Scientist: The target is YdbB, an uncharacterized protein from Bacillus subtilis: MSKMQNLLAIANEVKEKHANFSISEVNDHCVRLAVFTGEYDWHHHPDSDELFIVLEGELLIDFKDKETAVLKANDSLLIPKGTVHRTRSYVRTVNLCVEHKQAETVIIEEQPC

The starting minibinder is: GRRILVSRRAGERTVRITIPASEDPDAVFRRIAERYPDADLHPPSVRPSARDPDKAIFYLSLSEELIQRLQRDPEFSDYDIFVQQ

The predicted pose of the binder on its target:
């Protein structure tokens, strides 16, 4: 029988500056919990979608061709496969990410040509 | 911008590792490989940080187990290890 999880209690035990780890698996997908502040690199996942769900704080998701999405507690956003994006936060943020267990990542470097 | 492709095996995650600019990413990679000799690690790709001249950045593809061990290993506690989302 699966053990009940309190997600914010799990997040409160994080001692690292940054954490991102799997808390559950559902078939070929995983639910990851992240605790962080900072800025991730621009990237995309060519073959898989990614669902962000914010539990605490404020998650900013930048896109190349549209406005930055601002997600607060109880907000969610699906990022379709192939969509170049990056996440950033400037206050302690706890989010879930639901994605394929074998998602590939392509990082986009922000250097002049 | 230029695309950076990180070689990846099934079940691995891309991590960004930030180290002091005074250190050599290849030497850091070798230390990790020596510390975890049963891991079959890919050689790193390296990108110096333009916004932090005191830091250097490289990427690895690592298993979930190794990521957790590395993040908690005191030998590497001075490094930032960011799991890509």
């Amino acid at each position: 029988m699966s053990k009940m999880q309190n997600l914010l209690a799990i997040a409160n035990e994080v001692k690292e500056k940054h954490a991102n780890f799997s808390i559950s698996e559902v078939n070929d997908h995983c639910v990851r919990l992240a605790v962080f502040t900072g800025e991730y690199d621009w990237h995309h996942h060519p073959d898989s979608d990614e669902l962000f769900i914010v539990l605490e704080g404020e998650l900013l998701i930048d896109f190349k061709d549209k406005e930055t999405a601002v997600l607060k507690a109880n907000d969610s956003l699906l990022i379709p496969k192939g969509t170049v994006h990056r996440t950033r936060s400037y206050v302690r943020t706890v989010n879930l990410c639901v994605e394929h267990k074998q998602a590939e990542t392509v990082i986009i470097e922000e250097q002049p040509c | 911008g230029r695309r950076i492709l990180v070689s990846r095996r099934a079940g691995e995650r891309t991590v960004r590792i930030t180290i002091p600019a005074s250190e050599d990413p290849d030497a850091v990679f070798r230390r990790i490989a020596e510390r975890y000799p049963d891991a079959d690690l890919h050689p790193p790709s390296v990108r110096p940080s333009a916004r932090d001249p005191d830091k250097a950045i490289f990427y690895l593809s690592l298993s979930e187990e190794l990521i957790q061990r590395l993040q908690r290993d005191p030998e590497f506690s001075d490094y930032d290890i960011f799991v890509q989302q």

Colleague: All structures and binding effects discussed here are computed predictions rather than measurements.

Scientist: What does Arg8Lys/Phe82Met do to the binder?

Colleague: It ranks about level with the start, which remains the incumbent. Lys8 keeps the hydrogen bond to the target's Ala103 backbone but loses contact with Gln102. Methionine lies against target His18 and Tyr40, as phenylalanine does.

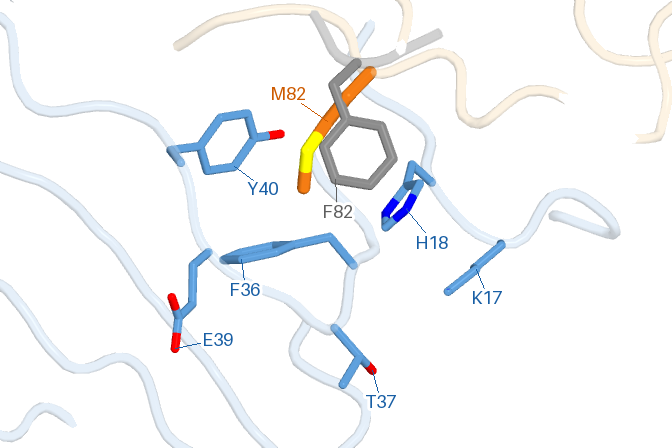
Phe82Met, with the old side chain gray, the new one orange, and target residues, including His18 and Tyr40, blue. Here and below, any dashes link polar atoms that lie close in one sampled model; the discussion ignores those that don't recur across predictions.

Scientist: How about Ala10His/Gln85Val?

Colleague: That probably ranks worse. His10 adds a hydrogen bond to target Glu25. Val85 retains contact with target Tyr40 but gives up Phe52, and its backbone bonds to Thr105 instead of His43 and His45. Those losses may outweigh the gains.

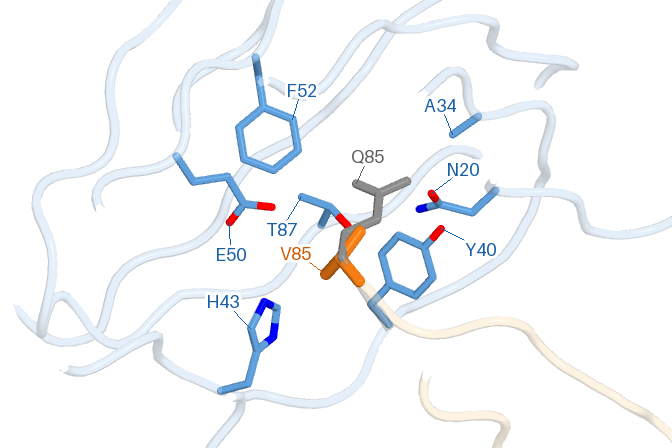
Gln85Val among target Tyr40, His43 and Phe52.

Scientist: And Gly1Tyr/Arg2His, at the amino terminus?

Colleague: The modelled interface deteriorates. Tyr1 reaches target Gln111, but Arg2's salt bridge and backbone pairing with target Glu109 pass to binder Arg3. Binder Ile4 also loses its backbone bond to target Ile107, suggesting that the paired strands slip.

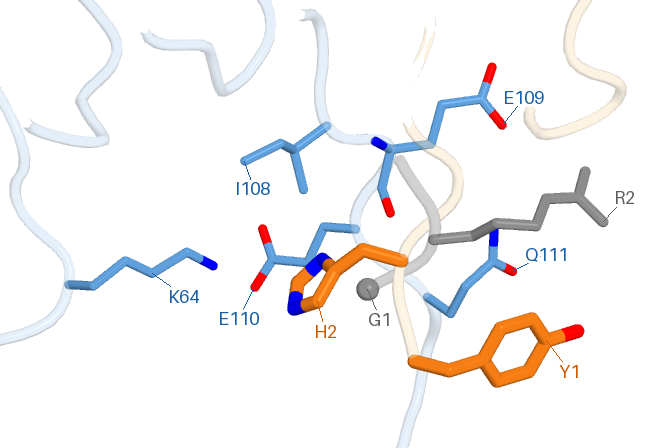
Gly1Tyr/Arg2His beside target Ile108, Glu109, Glu110 and Gln111.

Scientist: What happens with Arg8Phe/Arg13Asp?

Colleague: Predicted binding is probably weaker. On the binder's second strand, Asp13 turns a like-charge encounter with target Arg32 into a salt bridge, but sacrifices the bridge to Glu99. Phe8 cannot donate arginine's hydrogen bond to target Ala103, and binder Arg2 shifts away from target Glu109.

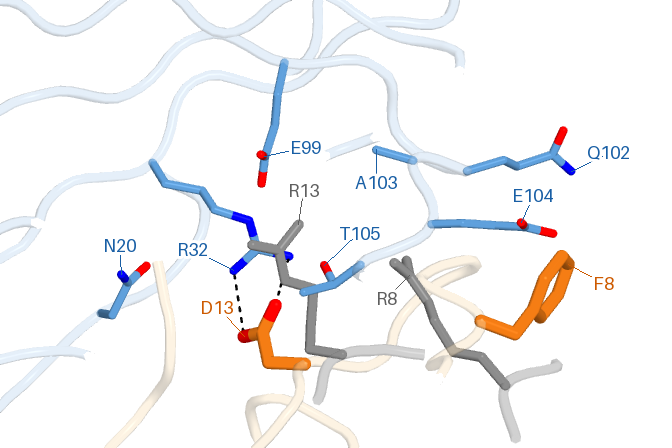
Arg8Phe/Arg13Asp with target Arg32, Glu99, Gln102 and Ala103.

Scientist: Where does Arg2Glu/Arg13Trp land?

Colleague: About even with the incumbent. Glu2 lets go of target Glu109, while Trp13 spreads across target Cys30, Arg32 and Glu99 without the old salt bridge. New backbone bonds from binder Gly1 and Arg3 may help offset the losses.

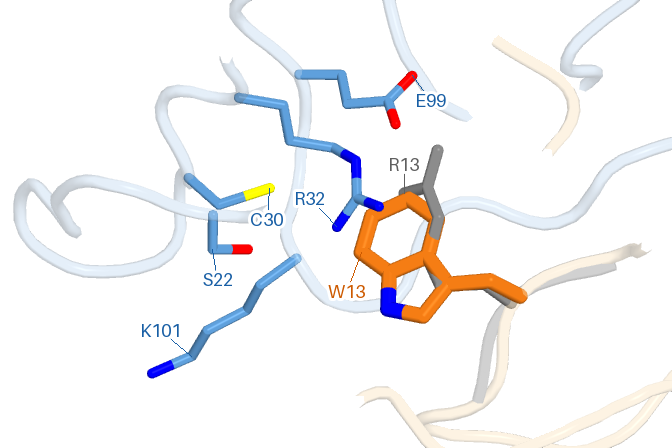
Arg13Trp near target Cys30, Arg32 and Glu99.

Scientist: What about Ala10His/Asp80Arg?

Colleague: The ranking hardly moves. His10 hydrogen-bonds to target Gln102, which alanine only grazes. Arg80 puts a positive charge beside target Lys17, where aspartate makes a salt bridge. The effects may cancel.

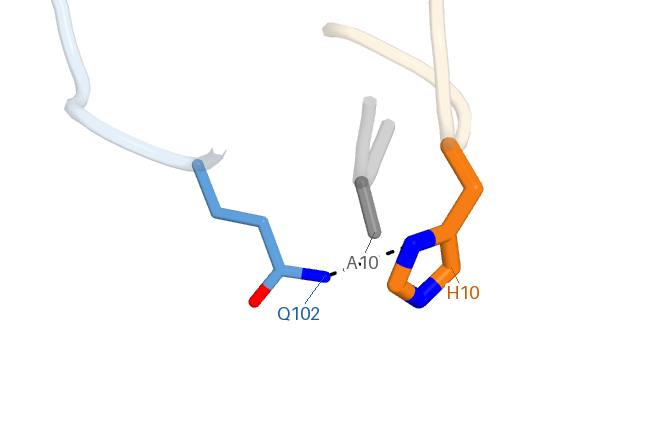
Ala10His beside target Gln102.

Scientist: How does Arg8Tyr/Arg47Asn fare?

Colleague: This candidate ranks slightly worse. In the incumbent, these loop arginines reach the target's Gln102 and Ala103 from position 8, and its Glu109 from position 47. Neither replacement holds a lasting contact, so either could be responsible.

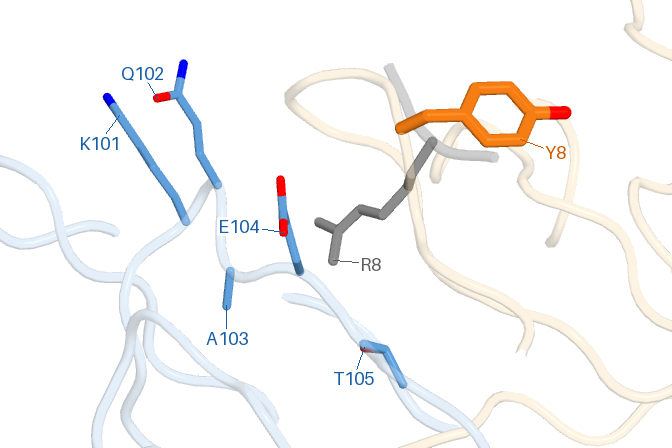
Arg8Tyr near target Gln102 and Ala103.

Scientist: And Arg3Glu/Arg13Gln?

Colleague: Predicted binding is essentially unchanged. Glu3 still rests on target Val106 and Ile108. Gln13 touches target Arg32 without charge repulsion, and binder Arg8 takes over the bridge to target Glu99. However, binder Glu64 loses its bridge to target Arg32.

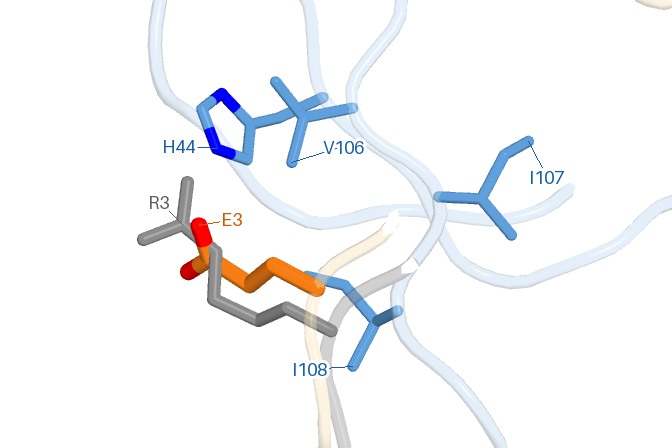
Arg3Glu with target His44, Val106 and Ile108.

Scientist: What comes of Leu5Val/Phe82Met?

Colleague: It ranks slightly better and becomes the incumbent. On the first strand, Val5 settles against target Val106, which leucine only brushes, while Met82 preserves contact with target His18 and Tyr40. Valine's branched shape suits strands and may help, though neither edit appears alone.

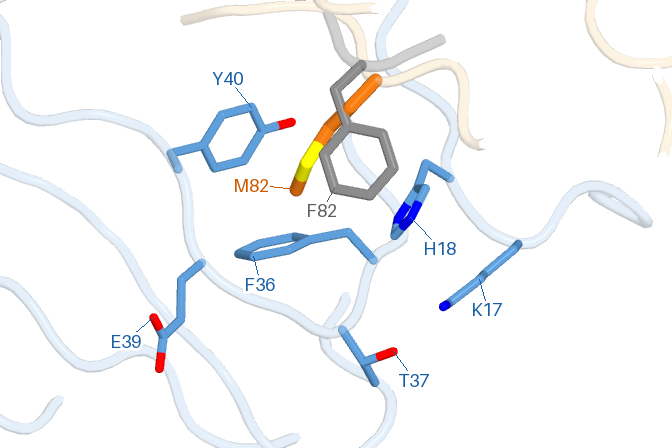
Phe82Met against target His18 and Tyr40.

Scientist: From there, what does Asp80Glu/Met82Glu do?

Colleague: It is predicted to bind more weakly. On the fourth strand, Glu80 loses the hydrogen bond that aspartate now makes to target His18. Glu82 picks one up and still touches target Tyr40, but sheltering a charge against those rings may cost more than placing methionine there.

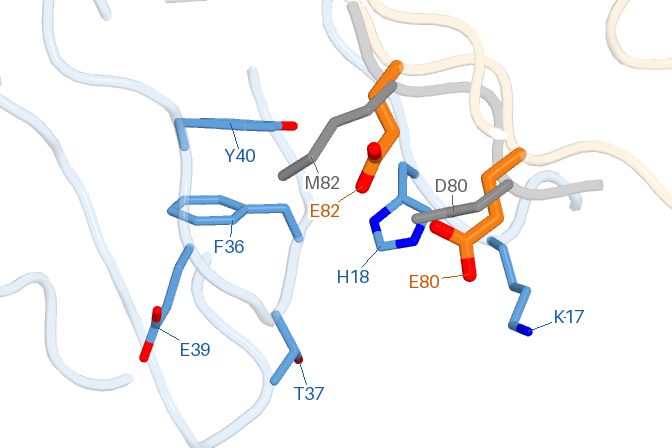
Asp80Glu/Met82Glu near target Lys17, His18 and Tyr40.

Scientist: How about Gln68Tyr/Gln84Arg?

Colleague: It ranks much the same. Tyr68 loses glutamine's faint contacts. Arg84 turns a glancing approach into salt bridges with target Glu50 and Glu99, plus hydrogen bonds, while binder Val83 loses its backbone bond to target Tyr40. Extra contacts need not mean tighter predicted binding.

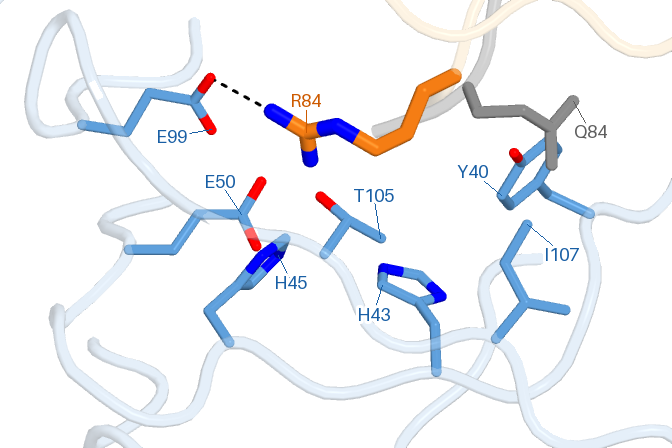
Gln84Arg among target Tyr40, His45, Glu50 and Glu99.

Scientist: What happens with Arg8Lys/Ala10Pro?

Colleague: The modelled interface improves, making this the incumbent. Lys8 keeps the bond to target Ala103, Pro10 has no stable partner, and binder Gln84 gains contact with target Tyr40. The contacts explain little here; proline may stiffen the loop in a useful shape.

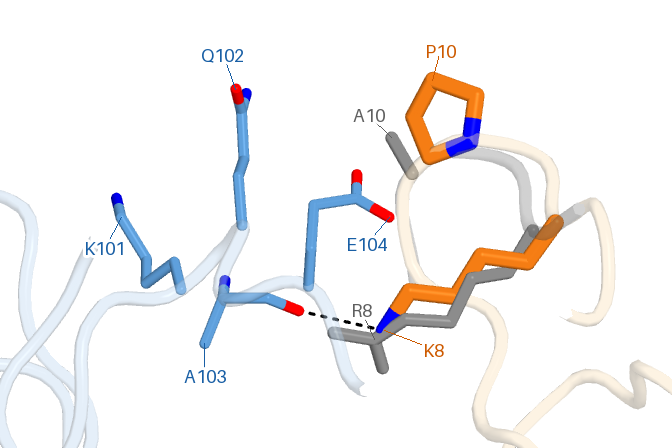
Arg8Lys/Ala10Pro beside target Gln102 and Ala103.

Scientist: And Arg13Gln/Ser45Gly?

Colleague: This candidate is predicted to bind more tightly, and both edits carry forward. Gln13 gives up the bridge to target Glu99 but removes a like charge beside Arg32. Binder position 45 has no steady partner before or after. Binder Val6 gains backbone pairing with target Thr105 and contact with Ile107, although binder Val5 and Lys8 lose contacts. The added pairing may matter. Gln13 also appears in an earlier neutral candidate, so it cannot take sole credit.

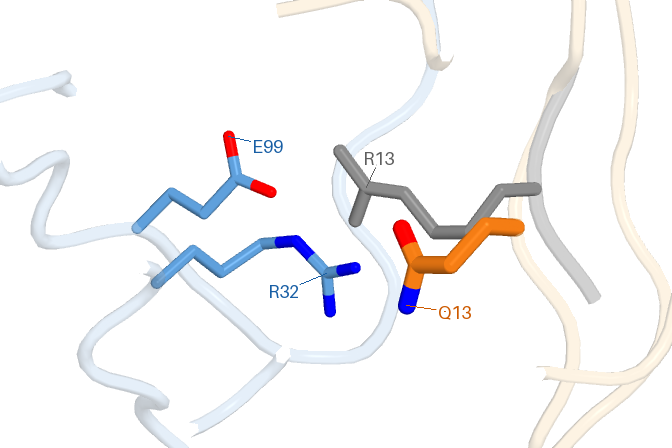
Arg13Gln with target Arg32 and Glu99.

Scientist: Where does Leu62Ile/Gln68Arg land?

Colleague: It ranks worse. Neither original residue engages the target steadily, and afterwards Arg68 merely skims target Glu16. Binder Val6 loses its hold on target Thr105 and Ile107, suggesting an indirect effect.

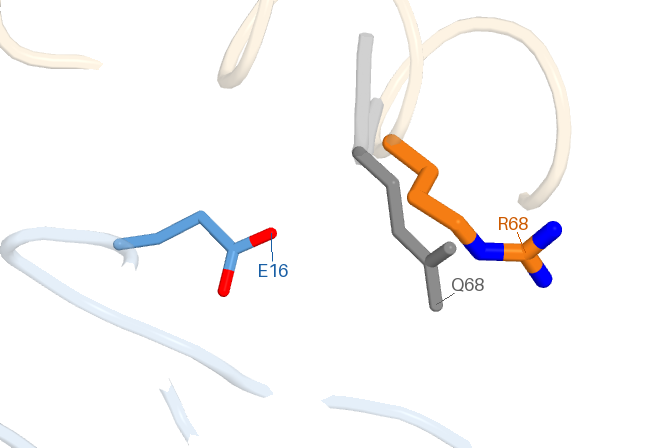
Gln68Arg near target Glu16.

Scientist: What does Arg3Glu/Arg30Gln do?

Colleague: Predicted binding is far weaker. Glu3 stays against target Val106 and Ile108 but lacks the hydrogen bond that Arg3 now makes to target His44. Position 30, on the binder's first helix, has no lasting target contact either way. Binder Val6 disengages again. The starting design has neither the His44 bond nor that pairing to lose, perhaps explaining why Glu3 is tolerated earlier.

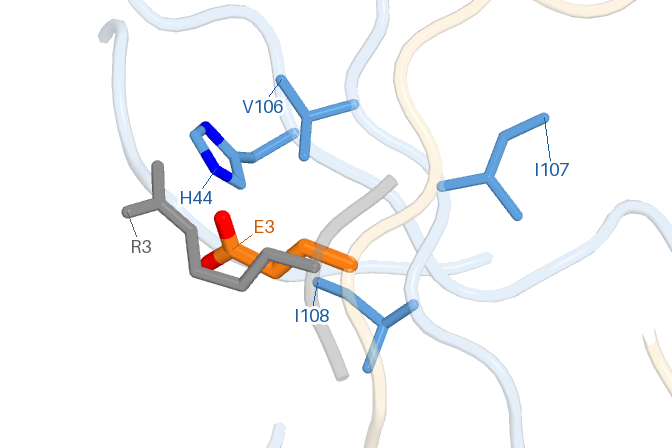
Arg3Glu beside target His44, Val106 and Ile108.

Scientist: How does Arg51Asn/Arg72Lys fare?

Colleague: The modelled interface deteriorates sharply. Lys72 preserves the salt bridge to target Glu16. Asn51 removes a like charge near target Arg86 but forfeits the bridge to Glu110. That loss may contribute, along with broken bonds from binder Arg3 and Val6 to target His44 and Thr105.

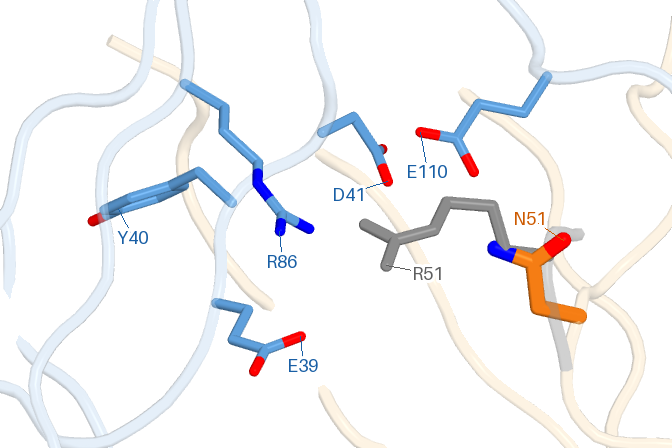
Arg51Asn with target Arg86 and Glu110.

Scientist: What about Ser7Arg/Ala50Pro?

Colleague: It ranks worse. Both loop positions acquire partners: Arg7 bridges to target Glu104, and Pro50 meets target Glu110 and Cys113. Yet binder Val6 again releases target Thr105 and Ile107, which may outweigh those additions.

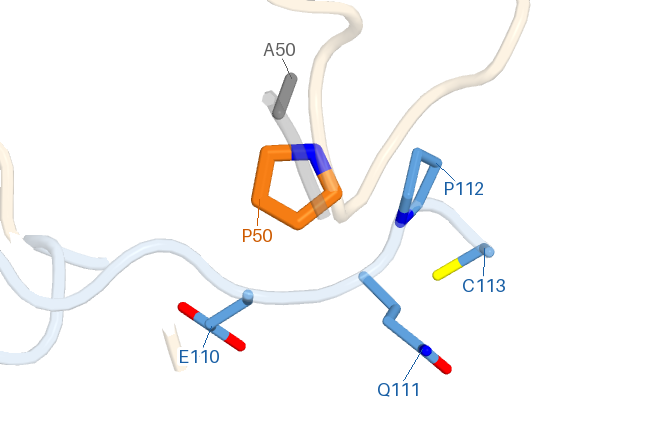
Ala50Pro near target Glu110 and Cys113.

Scientist: Which design ranks best overall?

Colleague: The incumbent carrying Leu5Val/Arg8Lys/Ala10Pro/Arg13Gln/Ser45Gly/Phe82Met. It ranks far better than the start, with moderate confidence in its predicted interface: GRRIVVSKRPGEQTVRITIPASEDPDAVFRRIAERYPDADLHPPGVRPSARDPDKAIFYLSLSEELIQRLQRDPEFSDYDIMVQQ

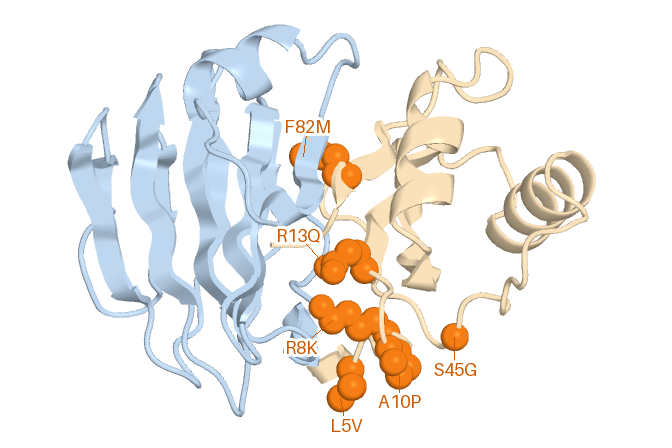
The final complex, with the target pale blue, the binder pale orange, and side chains that differ from the start as orange spheres.

Scientist: So what does this target want from a binder?

Colleague: The predictions favor a binder strand paired along the target's Thr105 to Glu109, through the backbones of binder Arg2, Ile4 and Val6. Around it, they favor arginines at binder positions 2, 3 and 51, reaching target Glu109, His44 and Glu110 respectively.

At the other end of the binder, they favor an uncharged, hydrophobic residue at 82 against target His18 and Tyr40, and probably glutamine at 85 near target Phe52. Binder Arg16 and Tyr59 hold target Asp41, while binder Glu64, Arg72 and Asp80 complement the charges of target Arg32, Glu16 and Lys17. The best design also has valine at 5, lysine at 8, proline at 10, neutral glutamine at 13 and glycine at 45, though paired edits leave their individual contributions uncertain.

The predictions argue against aromatics at binder position 8, an acid at 82, and removing the salt bridge at 51. They also caution against gaining loop contacts at the expense of strand pairing, since every candidate that loses binder Val6's pairing ranks worse.